# Fitting an antibody to a YrhB domain

Exposed hydrophobic side chains favor being covered, while charges and backbone groups need partners to replace the water they lose. An antibody must satisfy both at this site on the YrhB domain-containing protein of Chromobacterium violaceum, where a charged loop borders a greasy surface.

Target sequence: MKVEDALVMARDYIAKNIPPSSNGGRFVIVLDGIAEEDDGWFFPYQTEKFLETKDLQFSVVGNWPVFVSKDGRIGLRRFGAPFSPKLEE

Starting antibody Fv: VH: EVQLVESGGGLVRPGRSLRLSCTVSGFTVSSSDMSWVRQAPGKGLEWISFIMPGYPGGTKEYAASVKGRFTISRDDSKNIAYLQMNSLKTEDTAVYYCTRFDDFYDPGEDITKRYVWGQGTTVTVSS VL: DIQMTQSPSSLSASVGDRVTITCRTSQDVSNYLAWYQQKPGKAPKLLIFDASSLHTGVPSRFSGSGSGTVFTLTISSLQPEDFAAYYCQQLRRLPLTFGQGTRLEIK

Co-folded model of the target and the binder:
């Protein structure tokens, strides 16, 4: 699997499974934050409104990135330590 | 209590690199926004970088004056924030502070853990 | 970027005077504004957060007011230890810009 294919999967996962923020609206992938591991890729995401306006009131934190494995599995995956125990997706 | 300690400053020639460290106690770096602010000799305060809590590839922001040359990061296991400064210029000469301003991540947190500043570390870029 | 303009840039005053420093922002920052005091060779210290809330341990002679685009810091009766530089900072939008500073000197 190539990262371009994984990106399409990650976008679809967000659209289907991550409801819009009440403040910041829909979530989009932070392309500059994509990270590769041996077994897949992390796709961090943030509200579109924050990325457009830089207004901190629209930002979301503690959300786990979408992970796409090279064998095609997908979900939210914590990297290292927990960011917030309240964020289940 | 809460303490931020900057280190890694020094005298370097233009075009060289330095890495600053901010060692934190009293709160968890991985759960906090962290910023770098600098102050050139006899000048005002300039915010230069910000990292949100979360995965290391998460949101990082930079002032235009340093974007593309400076990189903010953190090591959650050591509770340290970093500023990697590449392609240093004479106008980068300043005292560099690490700080935590607002906490959009835990609005009930004690104010004494926010708006906290380190003592600063001095970077001098000179021929 | 949100432009932050303090006035005056410098001020001479006597102990016991009432001092007012103004911070104007180029865009609405609601109440997301902080005031700092900085003495030579020291890191800034928070005085006021959220435009008008007094930080723990700050003397009651300091007060902040305003919202949106115009904010003031007031020292009701100037003390010898208040001669310092003062900065406002907005915390609404990145970059988290500071005012250029106000230097308060003894007359």

Residues are numbered sequentially along each chain, not by an antibody scheme. The light chain meets the loop around target Lys54 and Asp55, while the heavy chain covers target Phe50, Leu56, Val61 and Phe79. All structures and changes in binding described here are predictions, not measurements. Each design is built from, and compared with, the best so far, called the template.

## Design 1

The edits are light-chain Tyr32→Arg + Leu96→Lys. Tyr32 rests against target Gln57 and hydrogen-bonds to it, while Leu96 grazes target Leu56.

Predicted binding is about the same, and the template stays. Arg32 finds no steady partner, and Lys96 remains peripheral. The bond to target Gln57 therefore appears dispensable here.

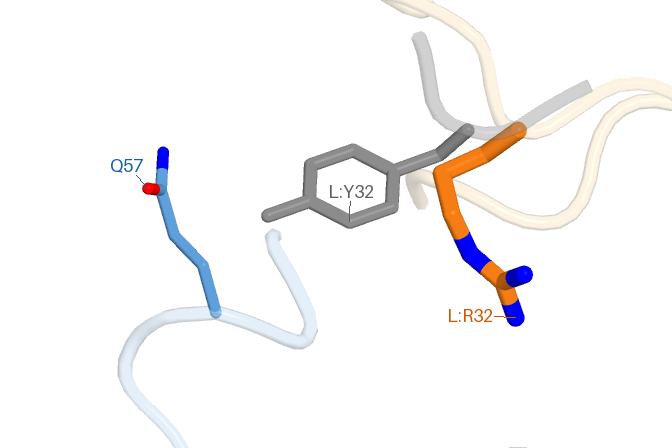
Light-chain Tyr32→Arg beside target Gln57, with the old side chain gray, the new one orange and target residues blue. These views use one predicted model apiece and draw its polar contacts as dashes; the description keeps to bonds found in a majority of the models.

## Design 2

Heavy-chain Phe50→Lys + Gly57→Tyr alters two CDR-H2 residues. Phe50 only brushes target Leu56, and Gly57 lightly touches target Gly33 and Pro44.

The design comes out about level in the prediction and is not kept. Neither new side chain settles against the target, suggesting that extra bulk or charge achieves little without a partner.

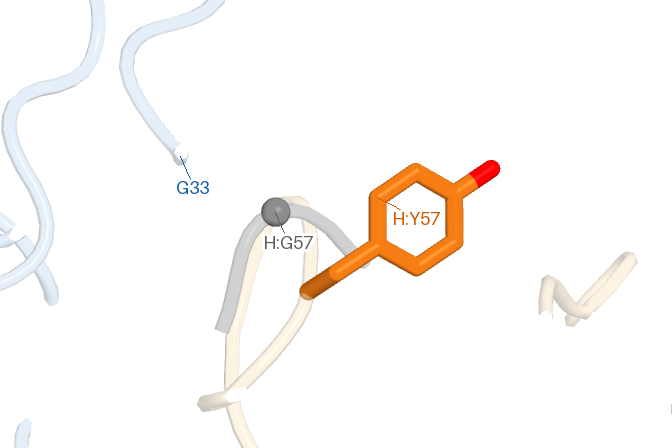
Heavy-chain Gly57→Tyr near target Gly33.

## Design 3

Next comes heavy-chain Gly58→Asp + Thr59→Val. Gly58 just reaches target Pro44, and Thr59 lies against target Phe50.

Predicted binding is far weaker, so the template stands. No reliable arrangement of the complex emerges, leaving no new contacts to inspect. Losing glycine's flexibility, adding a charge or removing threonine's hydroxyl could each be responsible.

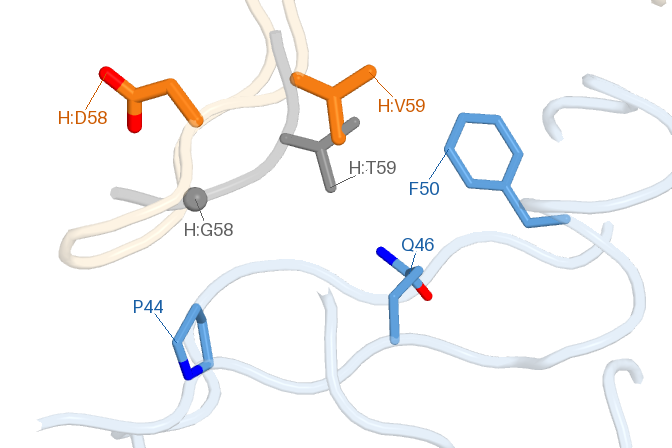
Heavy-chain Gly58→Asp + Thr59→Val with target Pro44, Gln46 and Phe50.

## Design 4

This design combines heavy-chain Pro53→Val + Tyr105→Met + light-chain Leu94→Gln. Pro53 and Tyr105 both touch target Val61. Leu94 sits against target Phe50 and Leu56, and its backbone hydrogen-bonds to that of target Lys54.

It falls far behind in the prediction and is dropped. The antibody's placement becomes uncertain. A polar amide between two hydrophobic target residues is a plausible cause, as is losing proline's constraint on CDR-H2.

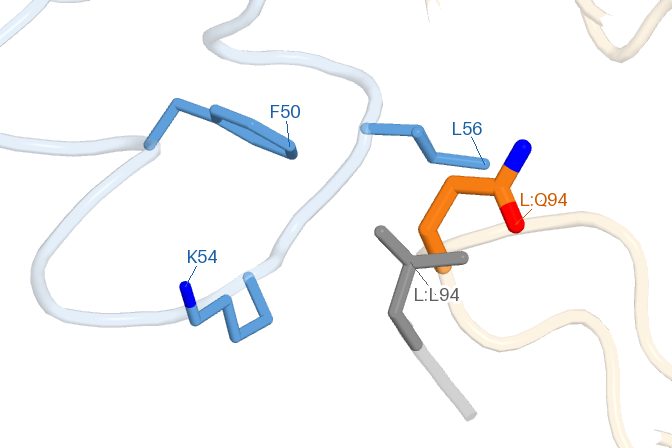
Light-chain Leu94→Gln, overlaid on the template's pose, with target Phe50, Lys54 and Leu56.

## Design 5

Heavy-chain Tyr55→His + Phe104→His exchanges two aromatic rings. Tyr55 contacts target Phe42, Pro65 and Phe79, and Phe104 contacts target Leu56.

The pair is predicted to stabilize the complex, and this design becomes the template. Both histidines keep their predecessors' partners, so the contacts do not explain the gain. Smaller, more polar rings may be easier to accommodate, but neither edit can be singled out.

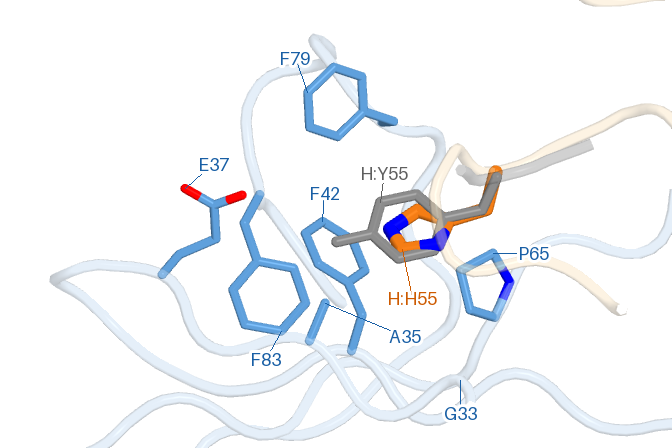
Heavy-chain Tyr55→His among target residues including Phe42, Pro65 and Phe79.

## Design 6

The edits are heavy-chain Met52→Leu + light-chain Arg93→Asp. Met52 touches target Phe50 and Val61. Arg93 lies along target Lys54 and Asp55, forming a salt bridge with Asp55 and a hydrogen bond to the backbone of target Thr53.

Predicted binding is much weaker, and the template is retained. The complex cannot be modelled with confidence. Asp93 would probably repel target Asp55, although branched leucine may also fit poorly where flexible methionine sits.

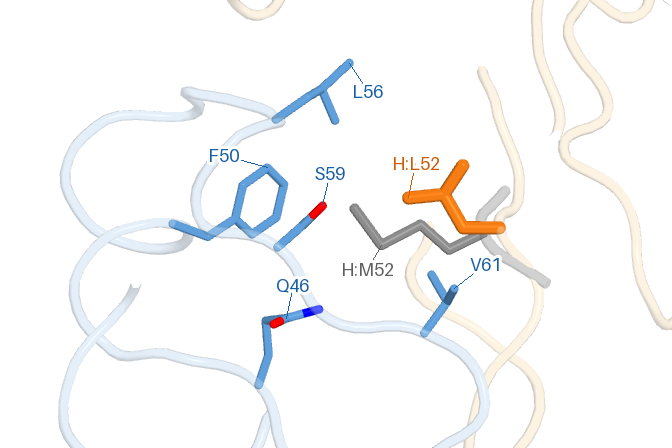
Heavy-chain Met52→Leu, overlaid on the template's pose, near target Phe50, Leu56, Ser59 and Val61.

## Design 7

Here the edits are heavy-chain Thr59→Val + light-chain Arg92→Phe. In this template Thr59 only skims target Val30, Gln46 and Phe50. Arg92 forms a salt bridge with target Asp55 and a backbone-to-backbone hydrogen bond with target Leu56.

The pair is predicted to destabilize the complex severely and is discarded. No dependable binding geometry results. Phenylalanine cannot supply the salt bridge, which may explain the loss, but Val59 is also a suspect because Design 3 shares it.

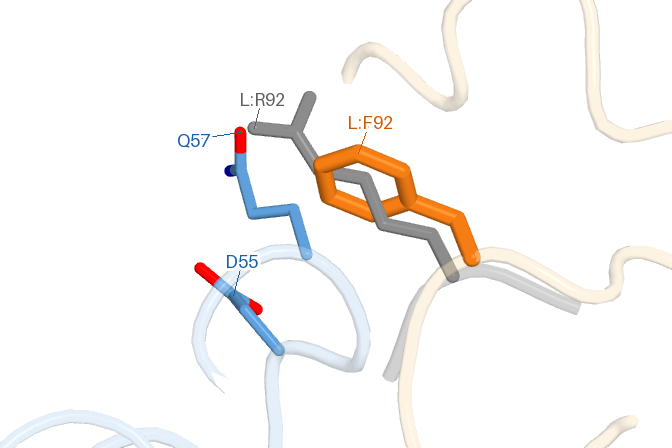
Light-chain Arg92→Phe beside target Asp55 and Gln57.

## Design 8

Light-chain Arg92→Lys + Leu94→Asp stays within CDR-L3. Arg92 pairs with target Asp55, Leu94 covers target Phe50 and Leu56, and both hydrogen-bond through their backbones to the target's.

This design comes out far behind in the prediction, leaving the template unchanged. Its docking is too uncertain to interpret. Since lysine preserves the positive charge, the likelier culprit is a carboxylate placed against hydrophobic surface, though arginine's shape may matter too.

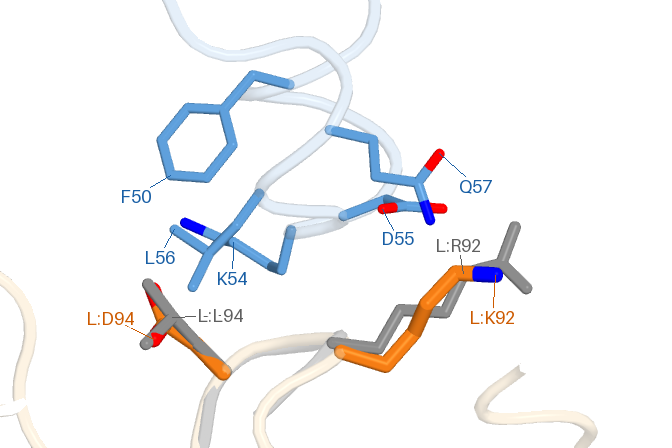
Light-chain Arg92→Lys + Leu94→Asp, overlaid on the template's pose, with target Phe50, Lys54, Asp55 and Leu56.

## Design 9

The edits are heavy-chain Phe50→Ile + His104→Asp + Tyr105→Phe. Phe50 grazes target Leu56, His104 rests on it, and Tyr105 touches target Val61.

Predicted binding is weaker, so none is carried forward. Phe105 keeps its contact, but Ile50 and Asp104 have no steady hold on the target. Uncovering target Leu56 and bringing a charge near it probably accounts for the decline.

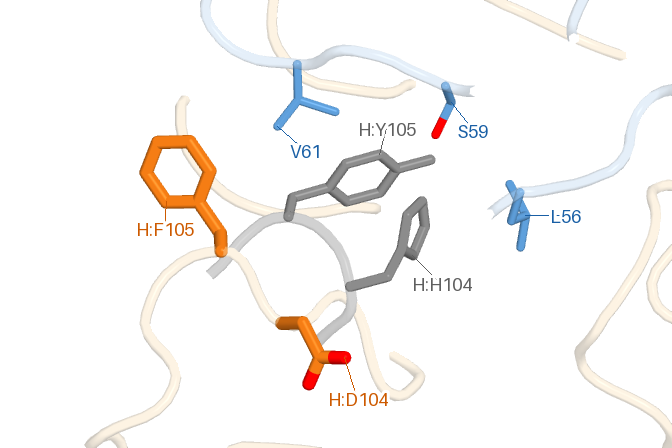
Heavy-chain His104→Asp + Tyr105→Phe with target Leu56, Ser59 and Val61.

## Design 10

A single edit, heavy-chain Tyr105→Ser, removes the ring from a residue that contacts target Val61.

Predicted binding hardly changes, and the template keeps its tyrosine. Serine still touches target Val61. With no accompanying edit to cloud the comparison, this suggests that the ring contributes little.

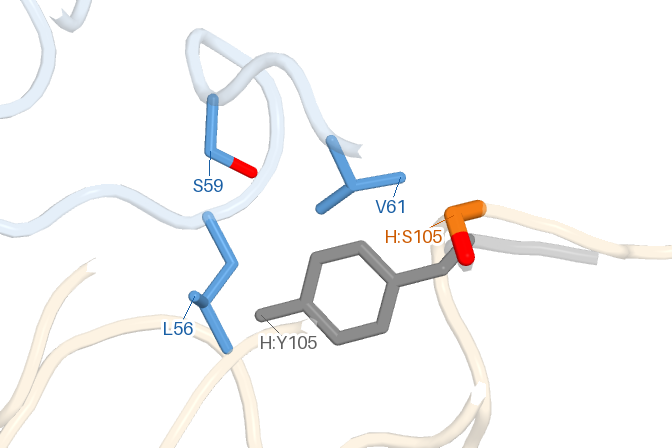
Heavy-chain Tyr105→Ser near target Leu56, Ser59 and Val61.

## Design 11

This design carries heavy-chain Thr59→Ala + light-chain Arg93→His. Thr59 brushes target Val30, Gln46 and Phe50, while Arg93 engages target Thr53, Lys54 and Asp55.

It comes out behind in the prediction and is set aside. Ala59 makes no steady contact, and His93 touches only target Asp55, without the salt bridge or hydrogen bond. A shorter, mostly neutral histidine seems a poorer match for this loop, though alanine may share the blame.

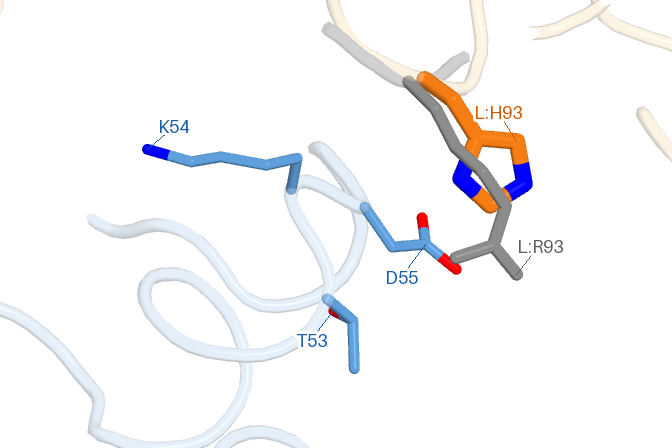
Light-chain Arg93→His with target Thr53, Lys54 and Asp55.

## Design 12

The edits are heavy-chain His55→Phe + Gly58→Pro + light-chain Arg93→Lys. His55 touches target Phe42, Pro65 and Phe79, and Gly58 has no steady partner. Arg93 spans target Thr53 to Asp55.

Predicted binding is stronger, and all three edits enter the template. Phe55 retains only target Phe79, but neighboring heavy-chain Pro56 gains target Ala35 and Phe42. Lys93 lies against target Lys54 and Asp55 without arginine's salt bridge or hydrogen bond, so those appear not to be essential. Pro58 makes no steady contact and may help by stiffening CDR-H2, although the contributions cannot be separated.

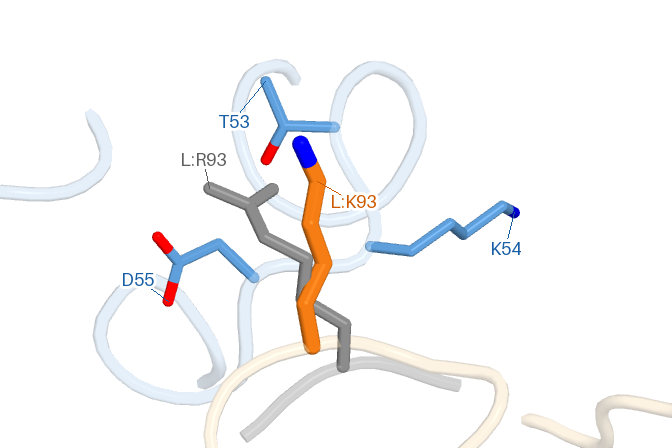
Light-chain Arg93→Lys with target Thr53, Lys54 and Asp55.

## Design 13

Heavy-chain Asp103→Ile changes a CDR-H3 residue that has no lasting contact with the target.

The edit is predicted to stabilize the complex and joins the template. Ile103 now rests on target Leu56. Heavy-chain His104 takes over target Val61 from Tyr105, and heavy-chain Glu61 loses its packing against target Lys54. This gain belongs to one edit, probably because it replaces a charge beside a leucine with hydrophobic cover.

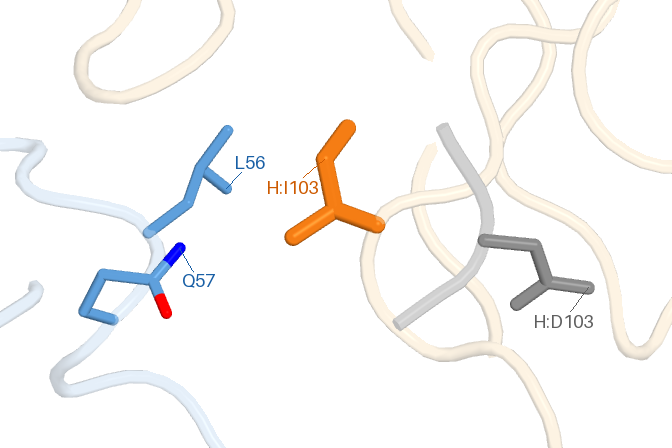
Heavy-chain Asp103→Ile beside target Leu56 and Gln57.

## Design 14

Heavy-chain Gly57→Asn + Thr59→Trp enlarges two CDR-H2 residues. Gly57 just reaches target Gly33, and Thr59 sits against target Phe50.

The design comes out ahead in the prediction and becomes the template. Asn57 contacts target Gly33 and hydrogen-bonds to its backbone, while Trp59 spreads across target Val30, Phe50, Leu51 and Lys54. An amide suits exposed backbone, and an indole suits a broad hydrophobic patch. Together they apparently outweigh two losses: heavy-chain Glu61's salt bridge with target Lys54, and heavy-chain Pro56's contact with target Pro65.

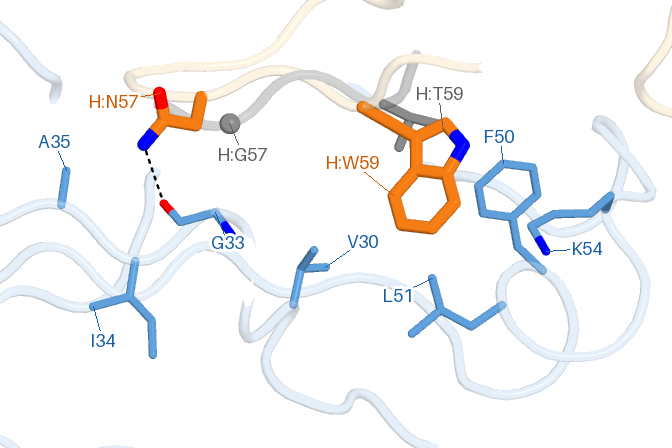
Heavy-chain Gly57→Asn + Thr59→Trp among target residues including Val30, Gly33, Phe50, Leu51 and Lys54.

## Design 15

The edits are heavy-chain Phe50→Ile + Asn57→Leu + light-chain Tyr32→Phe. Phe50 now rests on target Leu56. Asn57 hydrogen-bonds to the backbone of target Gly33, and Tyr32 to target Gln57.

Predicted binding is far weaker, and the template stays. Leu57 and Phe32 still touch their partners but lose the hydrogen bonds, and Ile50 lets go of target Leu56. Extra packing by heavy-chain Met52 and Pro56 does not compensate. Because Design 1 tolerates losing the Gln57 bond, the heavy-chain edits seem likelier causes. Leucine may shield the target backbone from water without offering it a partner.

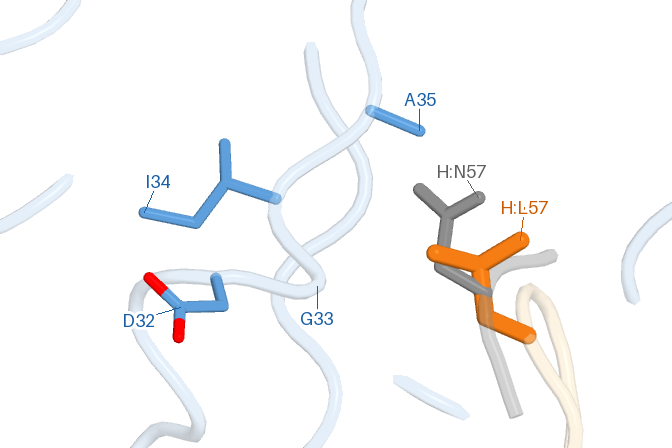
Heavy-chain Asn57→Leu beside target Asp32, Gly33, Ile34 and Ala35.

## Design 16

Next is heavy-chain Phe55→Trp + light-chain Leu94→Arg. Phe55 contacts target Phe79. Leu94 covers target Phe50 and Leu56, with its backbone bonded to that of target Lys54.

The pair is predicted to destabilize the complex greatly and is not kept. The antibody has no trustworthy placement. Tryptophan may be too large, but the result also echoes Designs 4 and 8, which likewise replace Leu94 with a polar or charged residue.

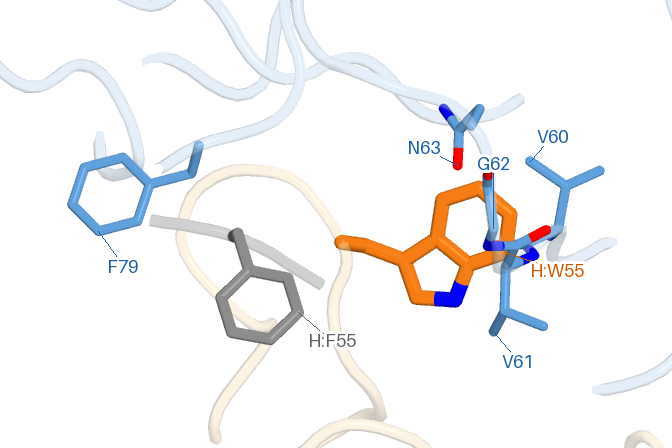
Heavy-chain Phe55→Trp, overlaid on the template's pose, near target Val61, Gly62, Asn63 and Phe79.

## Design 17

The edits are heavy-chain Pro56→Trp + Asn57→Asp. Pro56 touches target Ala35, Phe42 and Phe79, and Asn57 hydrogen-bonds to the backbone of target Gly33.

The design comes out behind in the prediction, so the template holds. Trp56 adds target Pro44 and Pro65, heavy-chain Phe55 reaches target Trp64, and heavy-chain Glu61 regains its salt bridge. Asp57, however, loses the hydrogen bond and scarcely meets Gly33. Giving up the amide donor, proline's rigidity or both may cost more than the added contacts return.

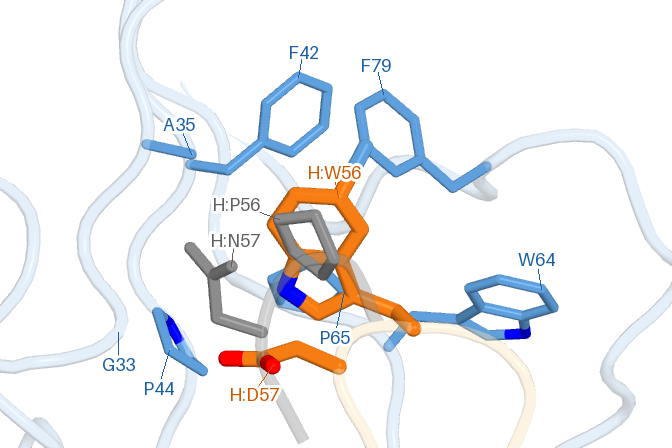
Heavy-chain Pro56→Trp + Asn57→Asp among target residues including Gly33, Phe42, Pro44, Pro65 and Phe79.

## The resulting antibody

Design 14 is the best overall, with a confidently modelled interface and predicted binding far stronger than at the start. It carries heavy-chain Tyr55→Phe + Gly57→Asn + Gly58→Pro + Thr59→Trp + Asp103→Ile + Phe104→His + light-chain Arg93→Lys.

Final sequence: VH: EVQLVESGGGLVRPGRSLRLSCTVSGFTVSSSDMSWVRQAPGKGLEWISFIMPGFPNPWKEYAASVKGRFTISRDDSKNIAYLQMNSLKTEDTAVYYCTRFDIHYDPGEDITKRYVWGQGTTVTVSS VL: DIQMTQSPSSLSASVGDRVTITCRTSQDVSNYLAWYQQKPGKAPKLLIFDASSLHTGVPSRFSGSGSGTVFTLTISSLQPEDFAAYYCQQLRKLPLTFGQGTRLEIK

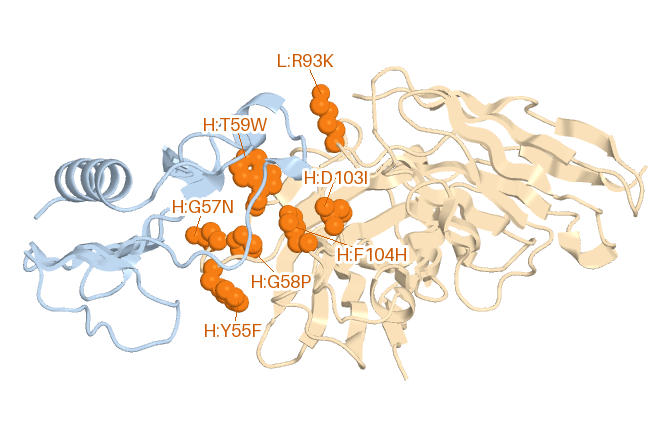
The final complex, with the target pale blue, the antibody pale orange and side chains that differ from the start as orange spheres.

## What this target wants

The predictions favor hydrophobic cover over target Phe50 and Leu56, supplied by light-chain Leu94 and heavy-chain Phe50, Trp59 and Ile103. Only Ile103's benefit is isolated, and the rest is inferred from combined edits.

Elsewhere on the heavy chain, they favor a single ring at 55 and proline at 56 against target Phe79, with an amide at 57 for the backbone of target Gly33. Pro53 and His104 cover target Val61, and His104 also hydrogen-bonds to target Ser59 in the final model. Position 105 tolerates a small side chain.

On the light chain, the favored pattern is arginine at 92 and a long, positive side chain at 93 beside target Asp55, while the backbones of 92 and 94 hydrogen-bond to the target's.

The predictions argue against polar or charged residues at light-chain 94, an acid facing target Asp55, valine at heavy-chain 59, and trading the hydrogen bond at heavy-chain 57 for extra packing.